# Reading an antibody interface on a bird C-type lectin domain

The target is a C-type lectin domain-containing protein from Neognathae, the group that includes most living birds. The sequence used here may be just one domain of it.

Target: MDQSRKGCSCPHCPEQWVTYRESCYFFSQEKKDWNSSQESCWAQGAHLLVISNTSEIAGLLPEDAHQISLIGLQNRTGSGWTWEDGSKLSGQKVLSNTLVQKCAVLLEGAIHASSCEVFAPRICEKSLQ

The binding site spans strands carrying V105, L107 and H112, and the loops around them. These supply I68, a stretch from L95 to Q101, and another from S115 to A120.

The binder is an antibody Fv, which starts as: VH: QVQLQESGPGLVKPSETLSLTCTVSGFSATDYDVHWVRQAPGKGLEWLGVILLSRITFYNTPFTSRLTISVDTSKNQFSLKLSSVTAADTAVYYCARSIDDYFDHWGQGTLVTVSS VL: EIVLTQSPDFQSVTPKEKVTITCRASQSVGRFLHWYQQKPDQSPKLLIKHASELLSGIPSRFSGSGSGTDFTLTINSLEAEDAATYYCQQLVLFRSTFGQGTKLEIK

A model of the two together, with the target as the first chain:
């Protein structure tokens, strides 16, 4: 959509990005591993999704009930589950029955552990400016 | 100590619904993903689907219109329903628990024959 | 869908010989590839997890190697009790597939 249709010099998200509160989100269908996914988000001036609160999860649920997306959450040695902005997991639960899966995906509003080597879609996020 | 056991009727008529139960012990149904796998006589293993800890289900593509997997956590039981069966659905049906993306425990399997 | 292709489909082998079975994945699964043994009228039994980790109680003649798309199961000195069908398996993004199986028989 042409951003000029929203009037004035108001901040807006790039075409094909979804606006939600103070952020822009891109739901990529391109499948890459976690590291390549983060690099792809960086190339667009963004980063893998960092969830600040549970209401953000509810607002971001995709229409496809089976969509699985890599997010910016990793289980780091010594620190545990940590978002890419450095914040720790708070109030969210990572569903996992494994000790070896160190990355995470979002599926139907729930966070699940995942292998960092799996090729999957991703969610990129950047600030609305 | 960890055990899974499938049960259900051994004979099902064509066009009817195949119903199986997997009773688990030695672990809580709330704590593990449980999968269903079948094996037609003389054939290989075929993954049917999974019910996750979140209760979300994934089904193998050919079965999405016919398959339902569910759990009753109060009874430590998983269920499989496969509708509109044909002779091609004759198989040994297994339930299996997954951990670390592999199946660490399997049921003994139960043969279901689809025949008039 | 990740397709796992095993080779060979069938092999008749002499006791004490080395047996090699391969599994090729249609896309990378890292090291997250697992091997099962199934004897006639029995459930599958996990032998090796994560490409190369031998399960407790499995004889040391079994070993596994590989990563990415190419994986190998090796039996270094075949015993008569190893006559069985062997499957590789992966579980990526909550969906699993098996290789088509490799049947080993004793000559």
């Amino acid at each position: 959509m042409d951003q000029s249709r929203k009037g004035c010099s108001c901040p807006h998200c790039p075409e094909q990005w979804v606006t939600y509160r103070e952020s822009c989100y891109f739901f990529s269908q391109e499948k890459k591993d976690w590291n390549s996914s983060q690099e792809s988000c960086w190339a667009q001036g963004a980063h893998l999704l960092v969830i600040s609160n549970t209401s953000e999860i509810a607002g971001l649920l995709p229409e496809d009930a089976h969509q699985i997306s890599l997010i910016g959450l990793q289980n780091r040695t010594g620190s545990g589950w940590t978002w890419e902005d450095g914040s720790k997991l708070s109030g969210q639960k990572v569903l996992s029955n494994t000790l070896v899966q160190k990355c995470a995906v979002l599926l139907e509003g729930a966070i699940h552990a995942s292998s960092c080597e799996v090729f999957a879609p991703r969610i990129c996020e950047k600030s609305l400016q | 100590q960890v055990q899974l056991q499938e049960s259900g009727p051994g004979l099902v008529k064509p066009s009817e619904t195949l119903s199986l139960t997997c009773t688990v012990s030695g672990f809580s149904a709330t704590d593990y993903d449980v999968h269903w796998v079948r094996q037609a006589p003389g054939k290989g293993l075929e993954w049917l689907g999974v019910i996750l800890l979140s209760r979300i289900t994934f089904y193998n593509t050919p079965f999405t219109s016919r398959l339902t997997i569910s759990v009753d956590t109060s009874k430590n039981q998983f269920s499989l329903k496969l509708s509109s069966v044909t002779a091609a659905d004759t198989a040994v049906y297994y339930c299996a628990r997954s951990i670390d993306d592999y199946f660490d425990h399997w049921g003994q399997g139960t043969l279901v024959t689809v025949s008039s | 869908e990740i397709v796992l292709t095993q080779s060979p489909d069938f092999q008749s082998v002499t006791p004490k010989e080395k047996v090699t079975i391969t599994c090729r994945a249609s896309q990378s699964v890292g090291r997250f590839l697992h091997w099962y043994q199934q004897k006639p009228d029995q459930s599958p039994k996990l032998l090796i997890k994560h490409a190369s980790e031998l399960l407790s109680g499995i004889p040391s003649r079994f070993s596994g190697s590989g990563s990415g798309t190419d994986f190998t199961l090796t039996i270094n000195s075949l015993e008569a009790e190893d006559a069985a069908t062997y499957y590789c398996q992966q579980l990526v993004l909550f969906r699993s597939t098996f290789g088509q199986g490799t049947k080993l028989e004793i000559k």

Binder residues are marked VH or VL, and unmarked residues are the target's. Numbering runs sequentially along each chain, without an antibody scheme. All structures and outcomes here are model predictions, so experiments might tell a different story. Each design is built on the running best, initially the starting Fv, and compared with it.

## The hydrophobic patch and the N97 loop

The first design makes the edit VL F94D and ranks worse than the start. The phenylalanine, in CDR-L3, lies against I68, V105, L107 and H112. With aspartate, the model cannot place the antibody reliably, probably because a charge is costly to bury on such a greasy patch.

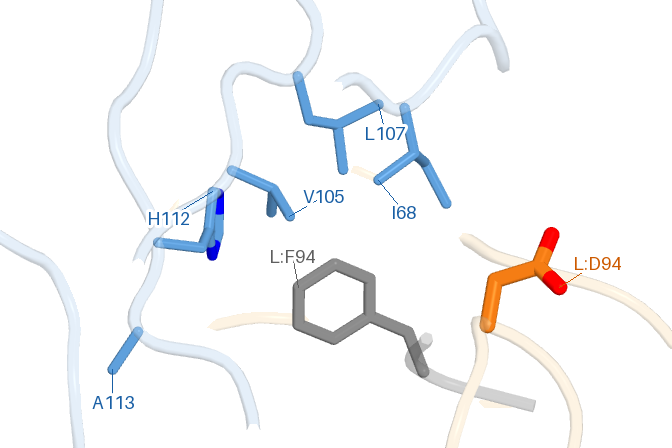
VL F94D, overlaid on the earlier pose near I68, V105, L107 and H112, with the old side chain gray, the new one orange and target residues blue. Dashes in these pictures mark polar contacts in a single prediction; the text follows the consensus of the predictions, so the two can differ.

Pairing VH L52D with VH F58V in CDR-H2 ranks far worse. VH L52 only grazes L107 and H112, while VH F58 covers H66, I68 and L107. No dependable binding mode emerges, and either the added charge or the lost ring could be responsible.

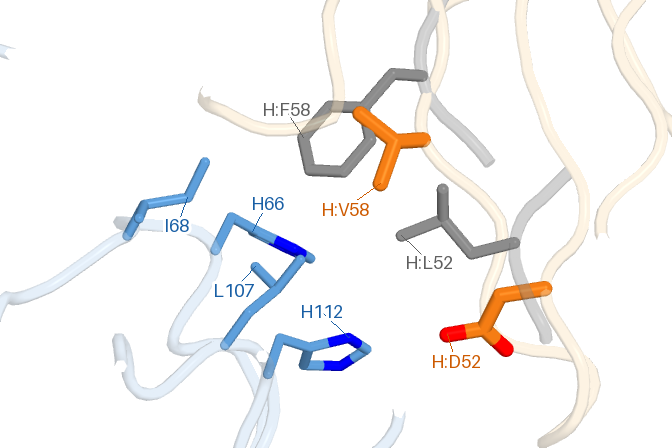
VH L52D and VH F58V, with target H66, I68, L107 and H112.

With VH S98M and VH D100L in CDR-H3, the Fv is far less likely to bind, by the model. VH S98 has a backbone hydrogen bond with N97, and VH D100 hydrogen-bonds to T98 while resting against V100. The variant's placement is uncertain, but greasy side chains seem a poor match for this polar network.

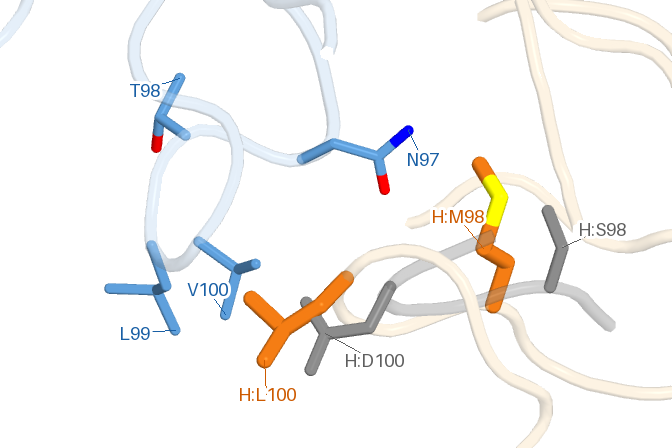
VH S98M and VH D100L beside the target loop from N97 to V100.

VH L52W plus VH D100N underperforms badly in silico. Tryptophan adds bulk where leucine skims L107 and H112, and asparagine keeps the aspartate's shape near T98 but drops its charge. Without a trustworthy structure, crowding and charge loss both remain possible causes.

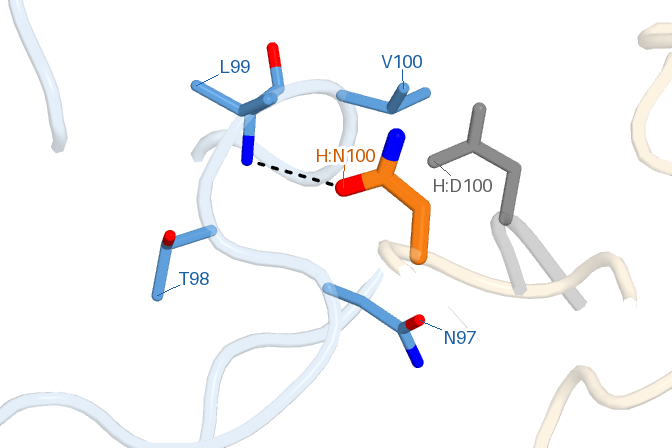
VH D100N, with target N97, T98, L99 and V100.

Next, VH Y32L and VH I56L together rank worse. The CDR-H1 tyrosine leans on N97, and the CDR-H2 isoleucine meets L107 and E108. Leucine copies neither a flat ring nor isoleucine's branching, so shape may matter, though the modelled complex is too uncertain to say where.

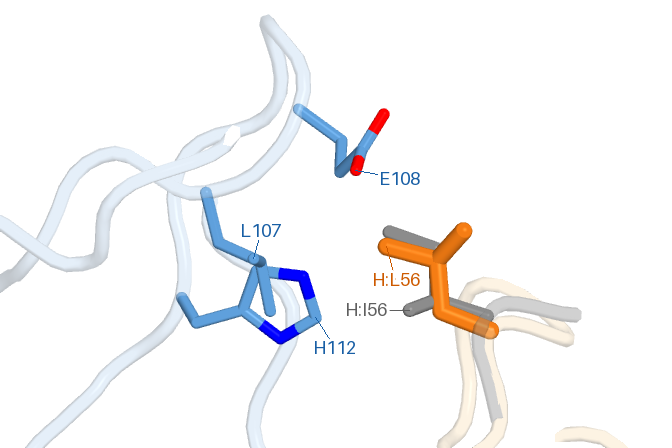
VH I56L near target L107, E108 and H112.

## The light-chain loops and their heavy-chain neighbours

Combining VH L52W with VL L93D ranks far worse. VL L93 normally nestles among I68, V118 and A120, an unwelcoming setting for a carboxylate. The model finds no convincing pose, but the tryptophan, replacing a leucine near L107 and H112, could share the blame.

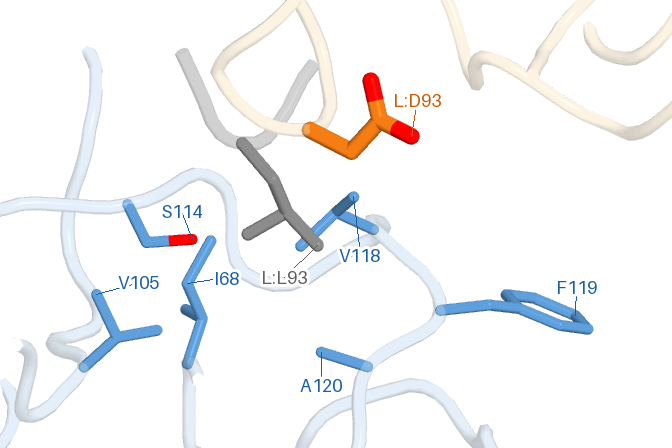
VL L93D, overlaid on the earlier pose near target I68, V118 and A120.

The design with VH D33N and VL L93I ranks about the same as the start and is not carried forward. VH position 33 only brushes N97 either way. The isoleucine keeps I68 and V118 but loses A120, while VH L52 gains H112 and VH F58 lets go of H66. A similar hydrophobic side chain appears tolerable at VL 93.

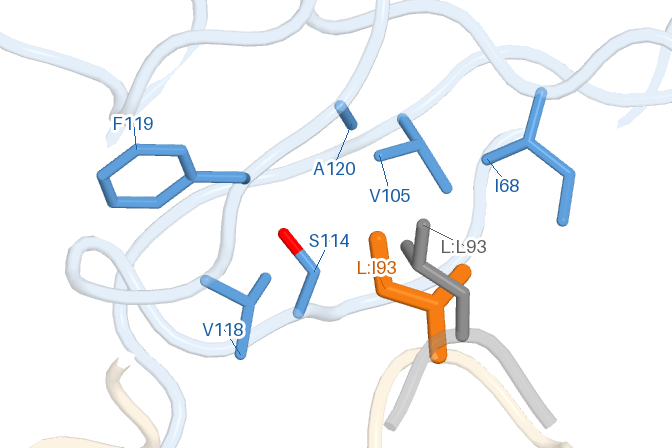
VL L93I, with target I68, V118 and A120.

In CDR-L1, VL G30K with VL R31G underperforms in silico. The original residues make only glancing contact, with E117 and V100 respectively, and the variant has no reliable pose. The contacts do not explain this result.

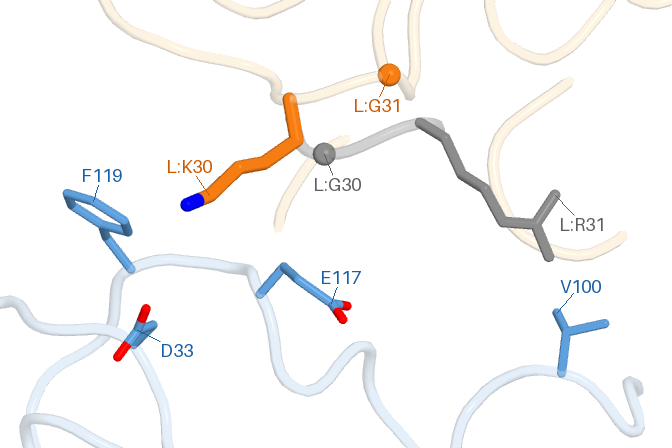
VL G30K and VL R31G, with target D33, V100, E117 and F119.

VH F58W and VL F94Y make the Fv far less likely to bind, by the model. Both phenylalanines press on I68 and L107, and both replacements are larger and add a polar group. The shared patch may lack room for them, although no firm structure confirms it. The start is still the running best.

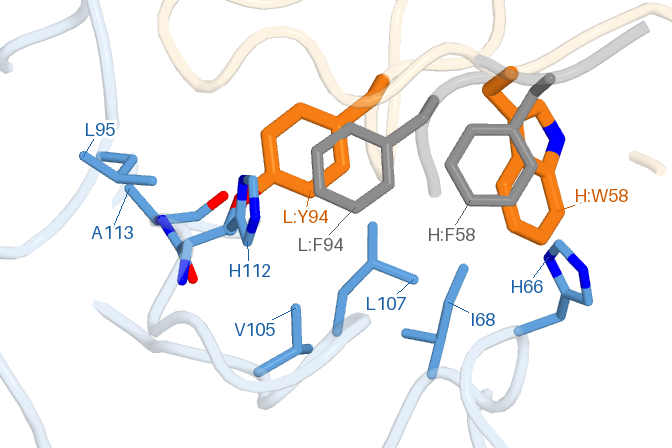
VH F58W and VL F94Y around target I68, V105, L107 and H112.

## CDR-H2 and the surface around H112

A design carrying VH L53I and VL G30A ranks better and becomes the running best. The faint contact at VH 53 shifts from S96 to L95, and alanine settles against E117, which glycine hardly reached. Nearby, VL F32 also meets E117, VH L52 closes on H112, and VH S54 hydrogen-bonds to that histidine. The fit looks snugger, but neither edit can be credited alone.

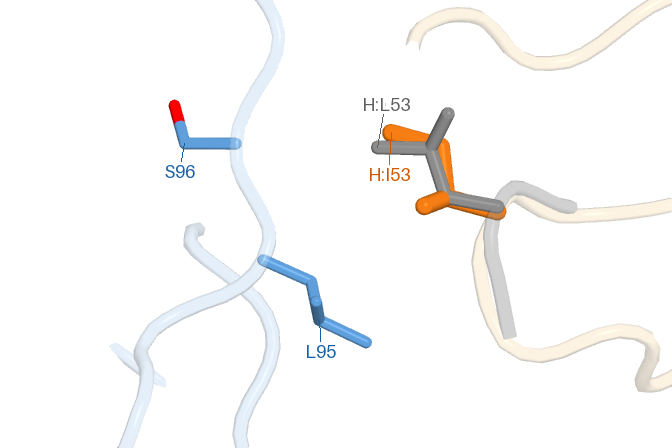
VH L53I beside target L95 and S96.

On that background, VH I53P ranks far worse and is dropped. The isoleucine has little contact with L95 to lose, yet the model can no longer settle on a complex. Proline restricts the backbone and removes its amide hydrogen, so it may distort CDR-H2.

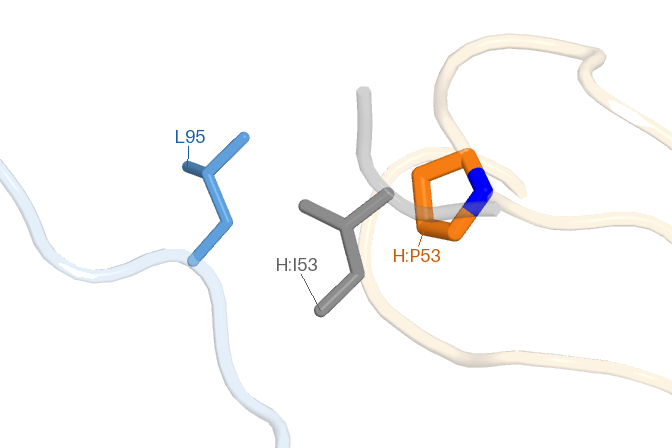
VH I53P next to target L95.

VL F94L outperforms the running best by a wide margin in silico and is carried forward. Leucine keeps I68 but gives up the ring's contacts with V105, L107 and H112. The gains appear on the other chain: VH I53 reaches S96, VH S54 meets L95, and VH D100 forms a backbone-to-backbone hydrogen bond with N97. A smaller side chain may let the heavy chain seat more closely, provided it stays hydrophobic, as the aspartate result suggests.

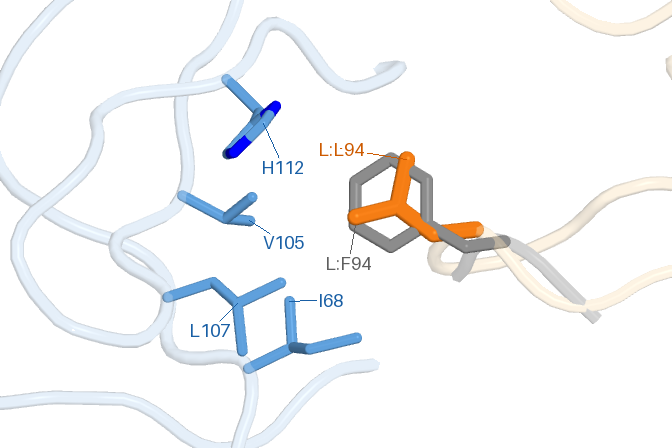
VL F94L, with target I68, V105, L107 and H112.

Adding VH I53L and VH F58L ranks better, giving a new running best. VH 53 returns to leucine and still touches L95 and S96, while VH L58 holds L107 but no longer reaches I68. Less bulk over the patch may help, but the contacts show no clear gain and the two edits are not separated.

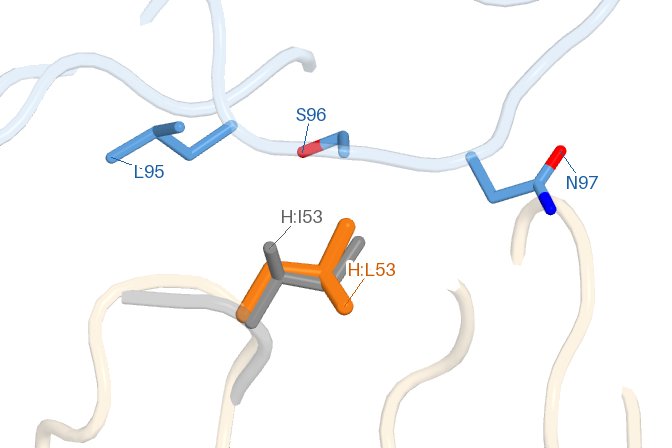
VH I53L, with target L95, S96 and N97.

## Around N97 and L107

With VH D100W and VL F32Y, the design is far less likely to bind, by the model. The aspartate's hydrogen bonds with N97, T98 and the L99 backbone vanish, and tryptophan lies against S96 instead. VH D31 also loses its backbone hydrogen bond with N97, and CDR-H2 gives up contacts with L95 and S96. The tyrosine keeps S115 and adds a hydrogen bond to the V100 backbone, so the broken heavy-chain network seems the likelier cause.

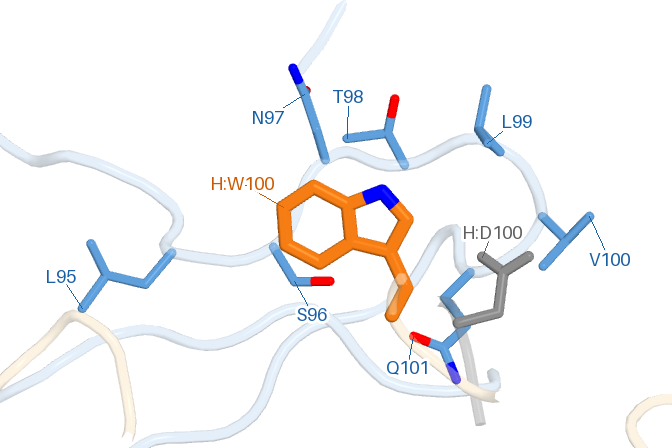
VH D100W along the target loop from L95 to Q101.

VH Y32H with VH L58Y ranks far worse than the running best. Histidine still contacts N97 and tyrosine still contacts L107, but VH D31 loses its bond with N97 and VH L53 slips off S96. One or both edits may nudge the heavy chain out of position.

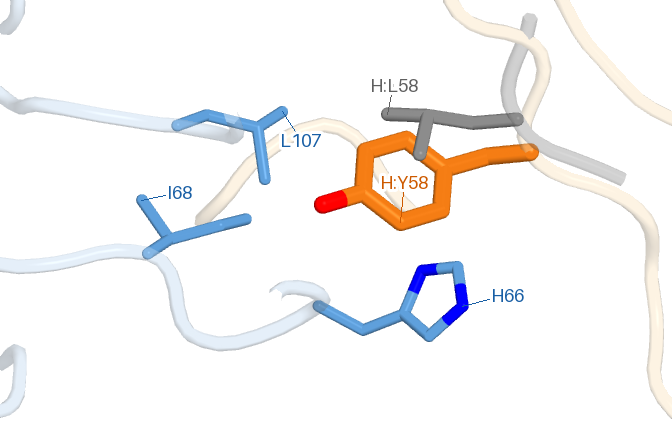
VH L58Y, with target H66, I68 and L107.

## What this target wants

The best design overall carries VH F58L, VL G30A and VL F94L. It ranks far better than the start, and its interface is predicted with confidence.

Its sequence: VH: QVQLQESGPGLVKPSETLSLTCTVSGFSATDYDVHWVRQAPGKGLEWLGVILLSRITLYNTPFTSRLTISVDTSKNQFSLKLSSVTAADTAVYYCARSIDDYFDHWGQGTLVTVSS VL: EIVLTQSPDFQSVTPKEKVTITCRASQSVARFLHWYQQKPDQSPKLLIKHASELLSGIPSRFSGSGSGTDFTLTINSLEAEDAATYYCQQLVLLRSTFGQGTKLEIK

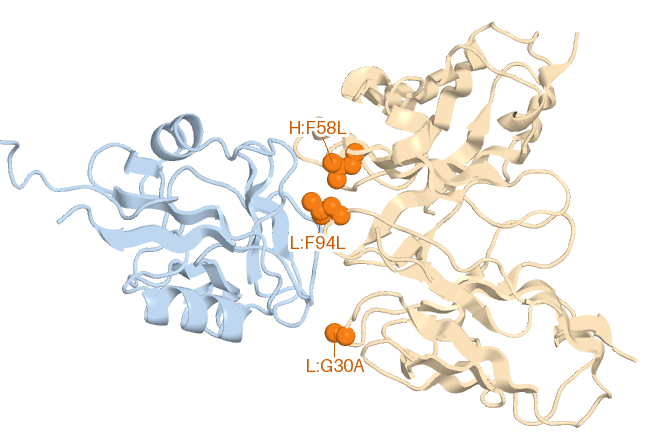
The whole final complex, with the target pale blue, the binder pale orange and side chains that differ from the start as orange spheres.

Along the target's N97 loop, the predictions favor hydrogen bonding: aspartate at VH 100, supported by VH D31 and the ring of VH Y32. In CDR-H2, they favor leucine or isoleucine at VH 53 beside L95 and S96, with VH L52 and VH S54 meeting H112.

Over I68, L107 and V118, they favor medium-sized hydrophobic side chains: VH I56, VH L58, VL V92, leucine or isoleucine at VL 93 and, most clearly, leucine at VL 94. VL A30, VL F32 and VL H50 complete the rim at E117, S115 and V100.

The predictions argue against aspartate at VL 94 and proline at VH 53. Paired edits also caution against other charges or larger rings on the hydrophobic patch, and against replacing VH D100.